A glutamate stands out on one strand of the target, a DUF6970 domain-containing protein from Flavobacteriaceae: it is an acidic side chain in a site made largely of hydrophobic and small polar residues. The binder is a nanobody, and each variant is compared with the best design so far. All structures and binding effects described here are computed, not measured.

Target sequence: MKTFLMFFSVIFLTSCPANTAFIESDCNVEVPIEDLAWLKEIKTSFEQSTSVSKKKIIQYDYKNETVFLINSCDDCSDNLVTVYNCDKEVICEFGGIAGLNTCSDFEKEAINEKILWEN

Starting nanobody: QVQLQESGGGLVQPGGSLRLSCAASGFTFSKSNMSWVRQAPGEGREWVSVIMAPGNTTYYVDSVKGRFTIARDNVKNTLYLLMDSLKSDDTAVYYCAKHEHDPGSPSGLYWGQGTQVTVSS

Predicted structure:
């Protein structure tokens, strides 16, 4: 009886390294598009839009942080593309008819593209 | 309703200076990125400068660096472009632009009506 319980208890004491969960990636949340309230609000706004324009929400790693590219009209020549950090601070802006670009290195240095939502 | 009213344009000789102003209303000015954009005769629109919110970080197109200064007054809801060492190539209509980032609105720029700057000897 006691030896039987000790045997099962030893099996449950086998541990995996726990030191790799939730490093700085994904803004320390499991599903950014659902778990970041401001990002979910943008997705909801895109879903409820009456416009037929092509919209995208894309996650990247950029300069060692998770960022989100918001494109409200991928098929518009006057569209301004915005990149936010985890706190909804604007870190990059691109495009528009005037050719704005505040992050000239983004195309070269942004990695780990994840399309979170598109229509 | 977003309203942008530019002023301060005019005729100036090369090497001269002008200060453009843009009175803004209908939005929270202090939380908006703001730009100056110009359009020369027969040309497309060219981005000139942006001032970011928060933090007031500024960016300039290379052709105006060291000569132009963008500034904002969040108390008066006014955007400025200080233009020094003006050249004939700076001749254009200058537009104030508000950057749109709000959910539920198309991302893009809201434009003023422009002010003419003419640099001529």
């Amino acid at each position: 009886m006691k030896t039987f319980l000790m045997f099962f208890s030893v099996i449950f004491l086998t541990s995996c390294p726990a030191n790799t969960a939730f490093i700085e990636s994904d803004c320390n949340v499991e599903v950014p598009i659902e778990d970041l309230a401001w990002l979910k609000e943008i997705k909801t706004s895109f879903e409820q839009s009456t416009s037929v324009s092509k919209k995208k929400i894309i996650q990247y790693d950029y300069k060692n942080e998770t960022v989100f590219l918001i494109n409200s009209c991928d098929d518009c020549s006057d569209n301004l593309v915005t990149v936010y950090n985890c706190d909804k601070e604007v870190i990059c802006e691109f495009g528009g008819i005037a050719g704005l670009n505040t992050c000239s290195d983004f195309e070269k240095e942004a990695i780990n593209e994840k399309i979170l939502w598109e229509n | 309703q977003v309203q942008l009213q530019e002023s301060g344009g005019g005729l100036v000789q090369p090497g001269g200076s002008l200060r453009l102003s843009c009175a803004a209303s209908g939005f929270t000015f202090s939380k908006s990125n703001m730009s100056w954009v110009r359009q020369a005769p027969g040309e497309g629109r060219e981005w000139v400068s942006v001032i970011m919110a928060p933090g007031n970080t500024t960016y300039y197109v290379d052709s105006v660096k060291g000569r132009f200064t963008i500034a904002r007054d969040n108390v008066k809801n006014t955007l400025y472009l200080l233009m020094d060492s003006l050249k004939s190539d700076d001749t254009a209509v200058y537009y104030c632009a508000k950057h749109e980032h709000d959910p539920g609105s198309p991302s893009g720029l809201y434009w003023g009506q422009g002010t003419q700057v003419t640099v001529s000897s």

Numbering runs sequentially along each chain and follows no antibody scheme. The glutamate is target E93, and it starts out hydrogen-bonded to the binder's N33 in CDR1 and H99 and H101 in CDR3. Nearby, the binder's framework residues V37, W47 and W111, along with V50 and Y59 of CDR2, lie against the target loop spanning I97 to T102.

Problem 1. What does H101Y, in the binder's CDR3, do?

Solution. It is predicted to diminish binding and is dropped. The histidine rests against target T82, hydrogen-bonds to E93 and makes a backbone hydrogen bond to Y84. With tyrosine, the nanobody cannot be placed reliably. The larger ring may fit less well, but there are no trustworthy new contacts to confirm this.

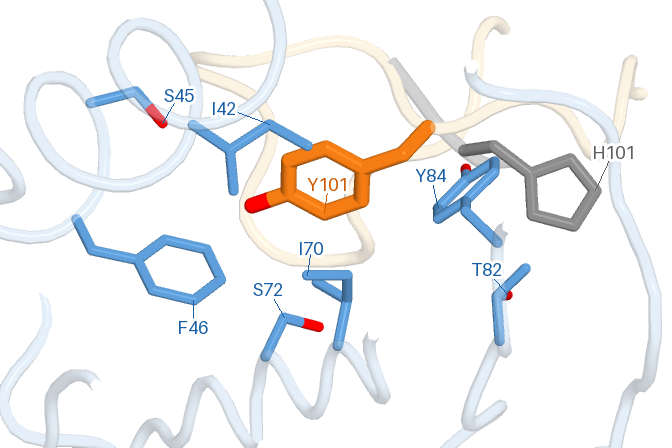
H101Y, with the old side chain in gray, the new one in orange and target residues, including S72, T82 and Y84, in blue. Throughout, dashed lines are the polar contacts of just the one model drawn; a bond that most other predictions lack is treated as absent in the text.

Problem 2. How does M52H, in CDR2, fare?

Solution. It comes out ahead in the prediction and is carried forward. Methionine only grazes target V90 and E93, whereas histidine hydrogen-bonds to E93. A polar ring plausibly suits this border between a hydrocarbon side chain and a carboxylate. Other contacts shift too: binder V50 gains packing against target T102, while binder N33 loses its bond to E93.

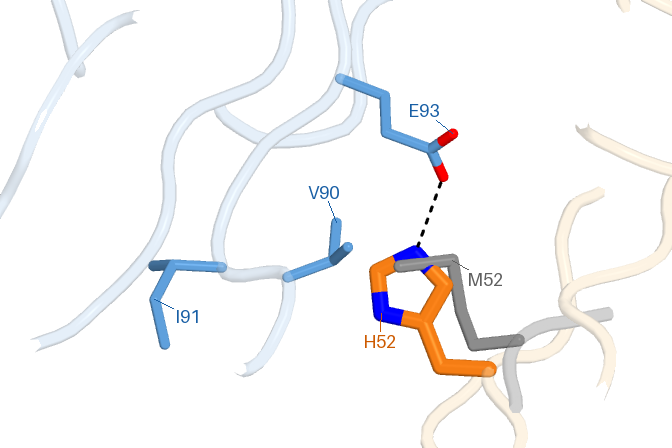
M52H beside target V90, I91 and E93.

Problem 3. What follows from S105Y+S107P, both in CDR3?

Solution. The pair is predicted to boost binding, and both changes stay. Position 105 gives up a backbone hydrogen bond to target S72, and its tyrosine finds no lasting partner. Position 107 trades packing on target L80, and a bond to that residue's backbone, for packing against S72. Binder N33 also regains its bond to target E93. The loop may settle differently, but neither change can be credited alone.

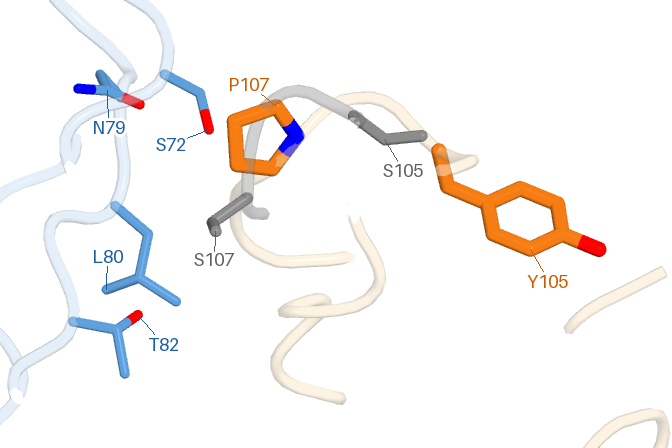
S105Y+S107P with target S72, N79, L80 and T82.

Problem 4. Does P107G+L109W, again in CDR3, help or hurt?

Solution. This is a predicted loss, so the pair is discarded. Glycine gives up the proline's contact with target S72 and merely brushes D78 and N79. Tryptophan keeps the leucine's contact with target L100 and adds L80, yet binder V50, H52 and H101 each lose packing. A looser loop, a bulky ring displacing its neighbours, or both could be responsible.

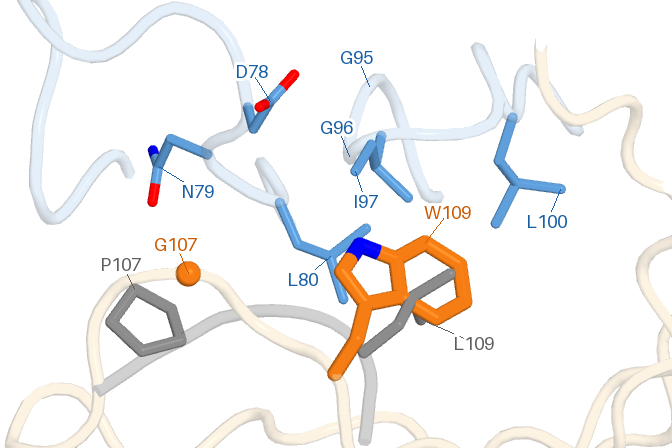
P107G+L109W among target residues including D78, N79, L80 and L100.

Problem 5. What is the effect of N33T+P103A, spanning CDR1 and CDR3?

Solution. The variant falls far behind in the prediction and is set aside. Threonine loses the asparagine's hydrogen bond to target E93 and hardly reaches V90. Alanine at 103 touches target I42 where proline touched S45, and binder H101 rearranges, losing its contacts with target L80 and T82 while gaining Y84 and V90. The cost could come from either change.

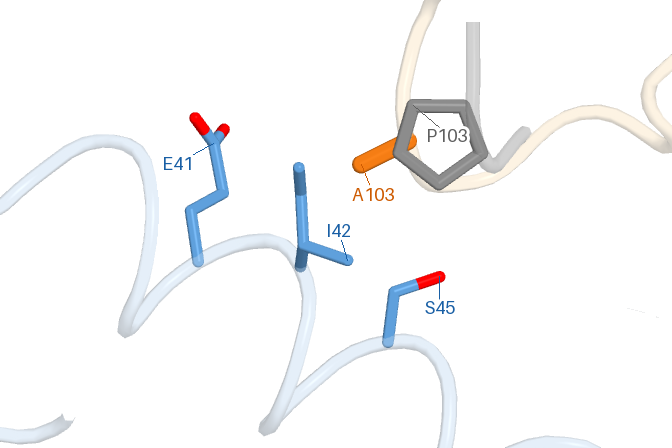
P103A near target E41, I42 and S45.

Problem 6. What happens with N33I alone?

Solution. It is predicted to stabilize the complex and joins the best design so far. Isoleucine exchanges the hydrogen bond to target E93 for packing against V90. Binder H52 also loses its bond to E93, and binder H99 shifts from target L80 to L100. Hydrophobic contact with the valine seems worth more here than another polar partner for the glutamate, and threonine may have been too short to supply it.

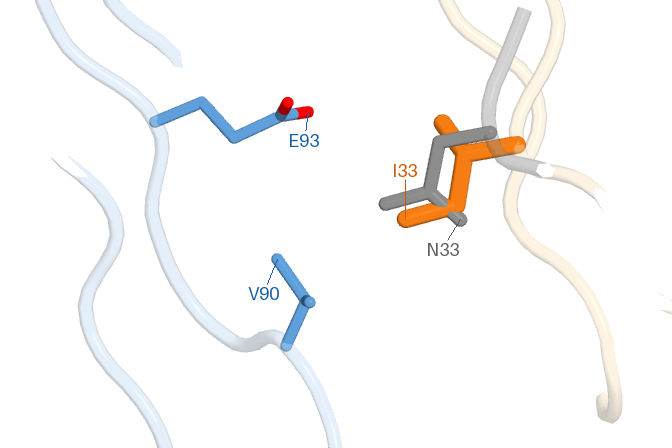
N33I with target V90 and E93.

Problem 7. How does the design respond to H52L in CDR2?

Solution. The predicted loss is large, and histidine stays. In the best design so far, its ring lies against target V90, which leucine scarcely touches. Binder H99 and L109 also lose their packing on target E93 and L100, respectively. Since methionine and leucine both trail histidine, the position seems to prefer a flat, polar ring to a simply hydrophobic chain.

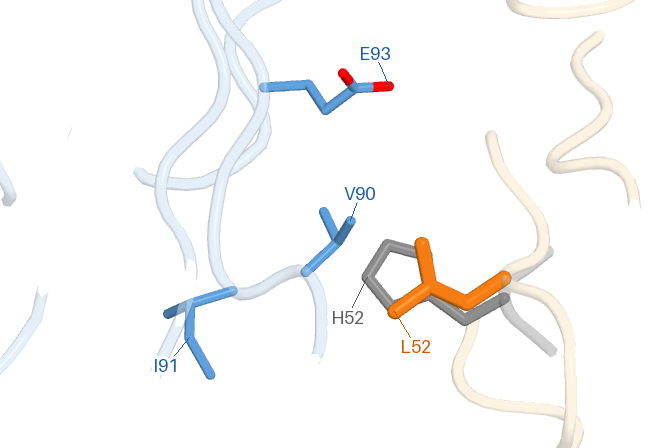
H52L next to target V90, I91 and E93.

Problem 8. What does H101Y do now that its surroundings have changed?

Solution. It again comes out behind in the prediction and is not kept. Tyrosine preserves the packing on target T82 and the hydrogen bond to E93, and even adds L80. However, binder H99 stops packing on target E93, and binder P107 leaves target S72. The larger ring may make its own contacts at its neighbours' expense.

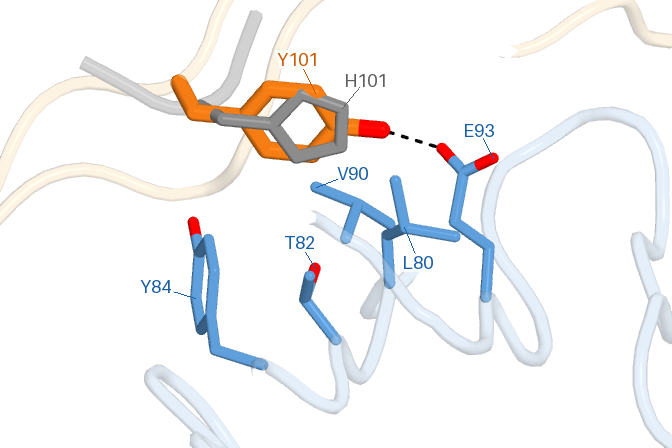
H101Y with target L80, T82, Y84, V90 and E93.

Problem 9. What comes of Y59S in CDR2?

Solution. It is predicted to diminish binding sharply, so tyrosine remains. The aromatic ring lies against target T102, and with serine no dependable arrangement of the complex emerges. Serine retains a hydroxyl but probably lacks the reach and broad surface needed to cover that threonine.

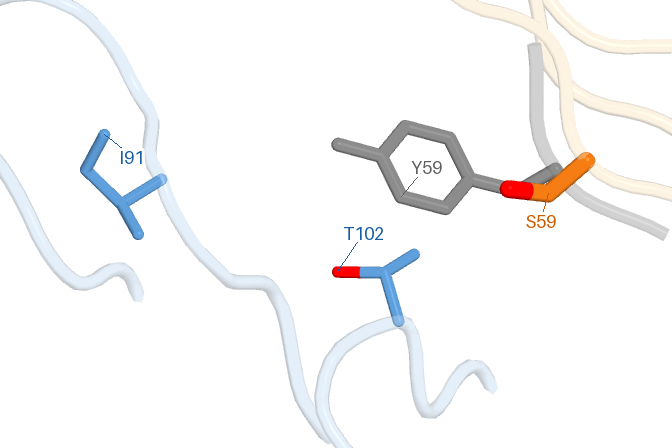
Y59S near target I91 and T102.

Problem 10. How does P54T+E100N, in CDR2 and CDR3, compare?

Solution. Predicted binding is about the same, and neither change is adopted. Neither position holds a lasting contact with the target, before or after. Binder H52 and H99 lose packing on target V90 and L100, respectively, with no evident cost.

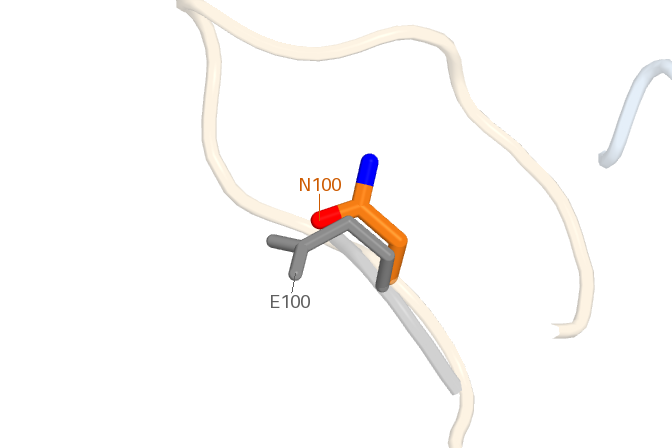
E100N, with no target residue near enough to be drawn.

Problem 11. What does E100N do by itself?

Solution. It comes out level in the prediction and is left out. Both side chains stay clear of the target, which may explain why removing the negative charge matters little. Binder P107 loses its contact with target S72 without apparent penalty.

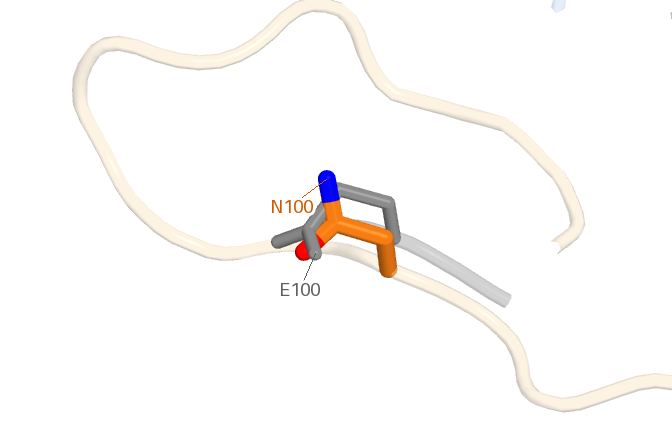
E100N in close-up, with no target residue within drawing range.

Problem 12. What is the result of G55R in CDR2?

Solution. The prediction is essentially unchanged, and glycine stays. Glycine has no steady partner, while arginine forms a salt bridge with target E89, and binder H52 gains contact with target I91. The added contacts do not explain the tie. Perhaps the cost of ordering and partly desolvating a long, charged side chain cancels the attraction.

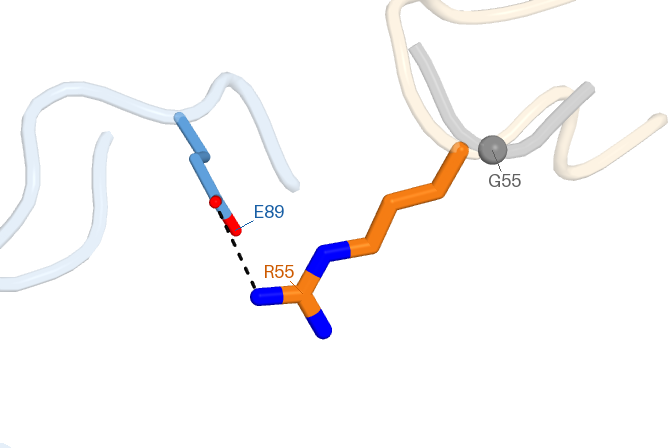
G55R with target E89.

Problem 13. How does H99R, in CDR3, fare?

Solution. It is predicted to destabilize the complex severely and is rejected. Histidine hydrogen-bonds to target E93 while lying against both E93 and L100. Arginine could pair with a glutamate in principle, but the variant has no reliable modelled position on the target. Its side chain may be too long for the space the ring occupies.

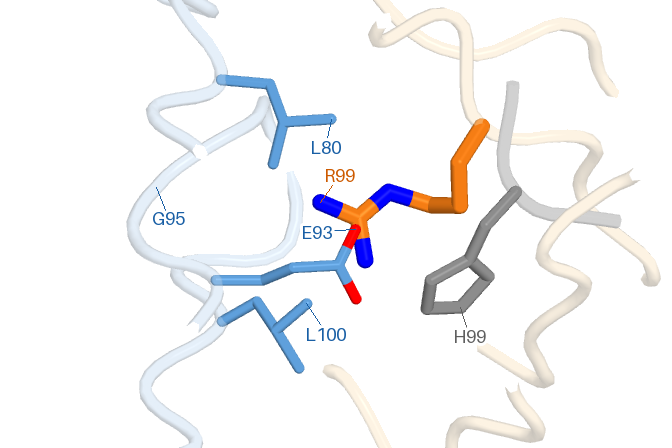
H99R among target L80, E93, G95 and L100.

Problem 14. What happens when CDR1 and CDR3 change together in F29I+H101Y?

Solution. The variant comes out far behind in the prediction and is dropped. Binder F29 has no lasting target contact, whereas H101 engages target T82 and E93, and the new complex is too uncertain to interpret. H101Y is already a predicted loss alone. F29I may add to it by disturbing the internal packing that supports CDR1.

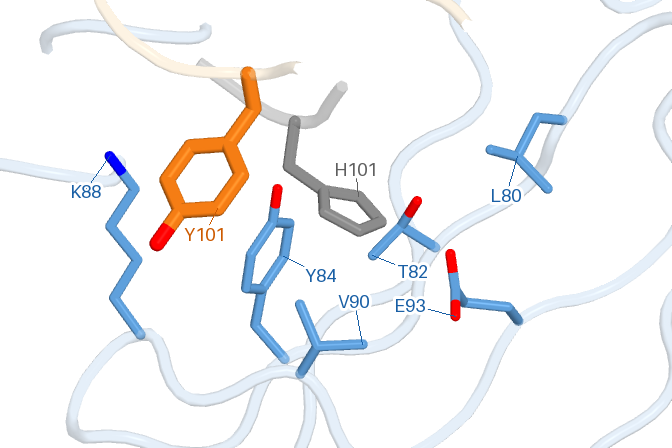
H101Y, with the variant laid onto the earlier design's pose, near target residues including T82, Y84 and E93.

Problem 15. What does H99K do in CDR3?

Solution. It brings a large predicted loss, so H99 is retained. As with arginine, the binder cannot be placed with confidence, and nothing can be seen to replace the histidine's contacts with target E93 and L100. The two results suggest that positive charge cannot substitute for a compact ring that both packs and hydrogen-bonds.

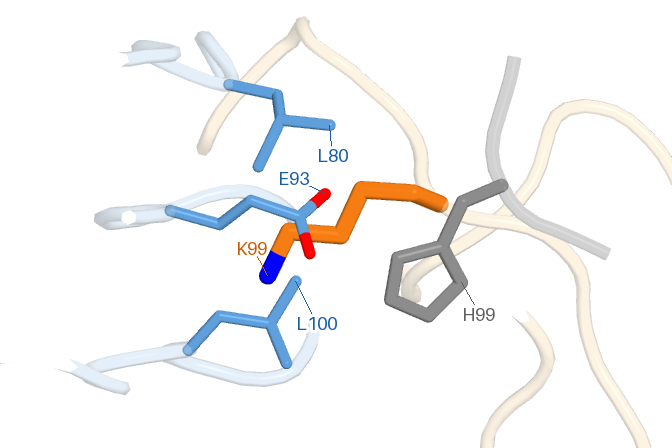
H99K, with the variant superimposed on the earlier design's pose, beside target L80, E93 and L100.

Problem 16. What follows from P107S, which restores the starting residue at this CDR3 position?

Solution. Predicted binding holds about steady, and proline is kept. Serine replaces packing on target S72 with hydrogen bonds to S72, N79 and the backbone of L80, while binder H99 and L109 lose contact with target L100. These exchanges may balance out. Proline therefore looks dispensable in this background, a reason not to assign it the earlier predicted gain from S105Y+S107P.

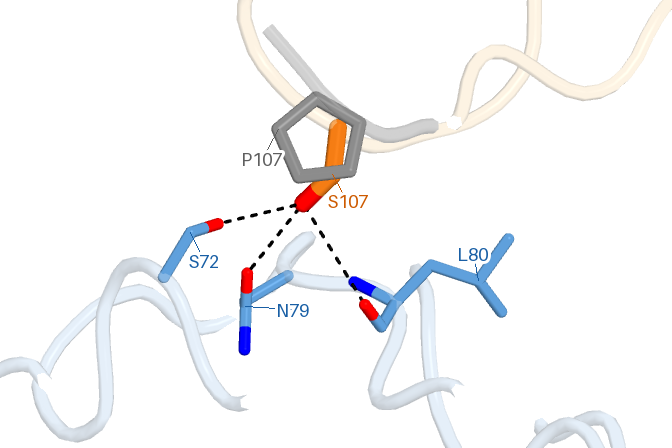
P107S with target S72, N79 and L80.

Problem 17. How does G108N, at the neighbouring CDR3 position, compare?

Solution. It makes no clear difference to the prediction and is not adopted. Glycine and asparagine both only skim target L80, so the added amide appears to be tolerated without finding a useful partner.

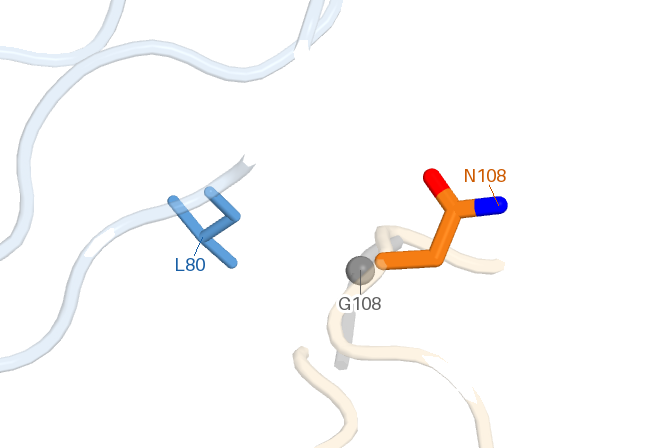
G108N beside target L80.

The best design overall carries N33I+M52H+S105Y+S107P. It comes out far ahead of the starting nanobody in the prediction, though its interface is modelled with only moderate confidence.

Final sequence: QVQLQESGGGLVQPGGSLRLSCAASGFTFSKSIMSWVRQAPGEGREWVSVIHAPGNTTYYVDSVKGRFTIARDNVKNTLYLLMDSLKSDDTAVYYCAKHEHDPGYPPGLYWGQGTQVTVSS

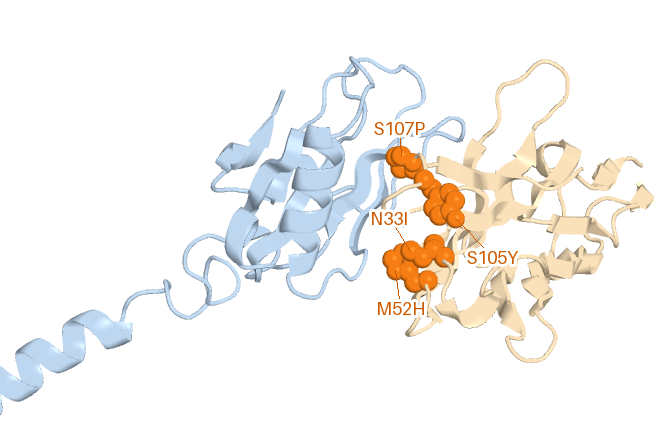
The whole final complex, with the target in pale blue, the binder in pale orange and the side chains that differ from the start as orange spheres.

The predictions favor a binder that meets target E93 with compact, hydrogen-bonding rings. Histidines at binder positions 99 and 101 do this while also packing against target L100 and T82, respectively. Next to them, target V90 is best served, among the residues tried, by isoleucine at 33 and histidine at 52. Target T102 favors the broad ring of binder Y59.

The rest of the target loop from I97 to T102 is covered by the binder's hydrophobic V37, W47, V50, L109 and W111, with W47 also hydrogen-bonding to the loop's backbone. None of these is changed alone, so their importance is inferred from the modelled contacts. Binder position 107 accepts proline or serine, and the changes tried at 54, 55, 100 and 108 make little predicted difference, even when one adds a salt bridge.

The predictions argue against long, basic side chains at 99, tyrosine at 101, leucine or methionine at 52, and shrinking 59 to serine. They also disfavor the pairs P107G+L109W and N33T+P103A. On this surface, a side chain's fit appears to count for more than added bulk or complementary charge.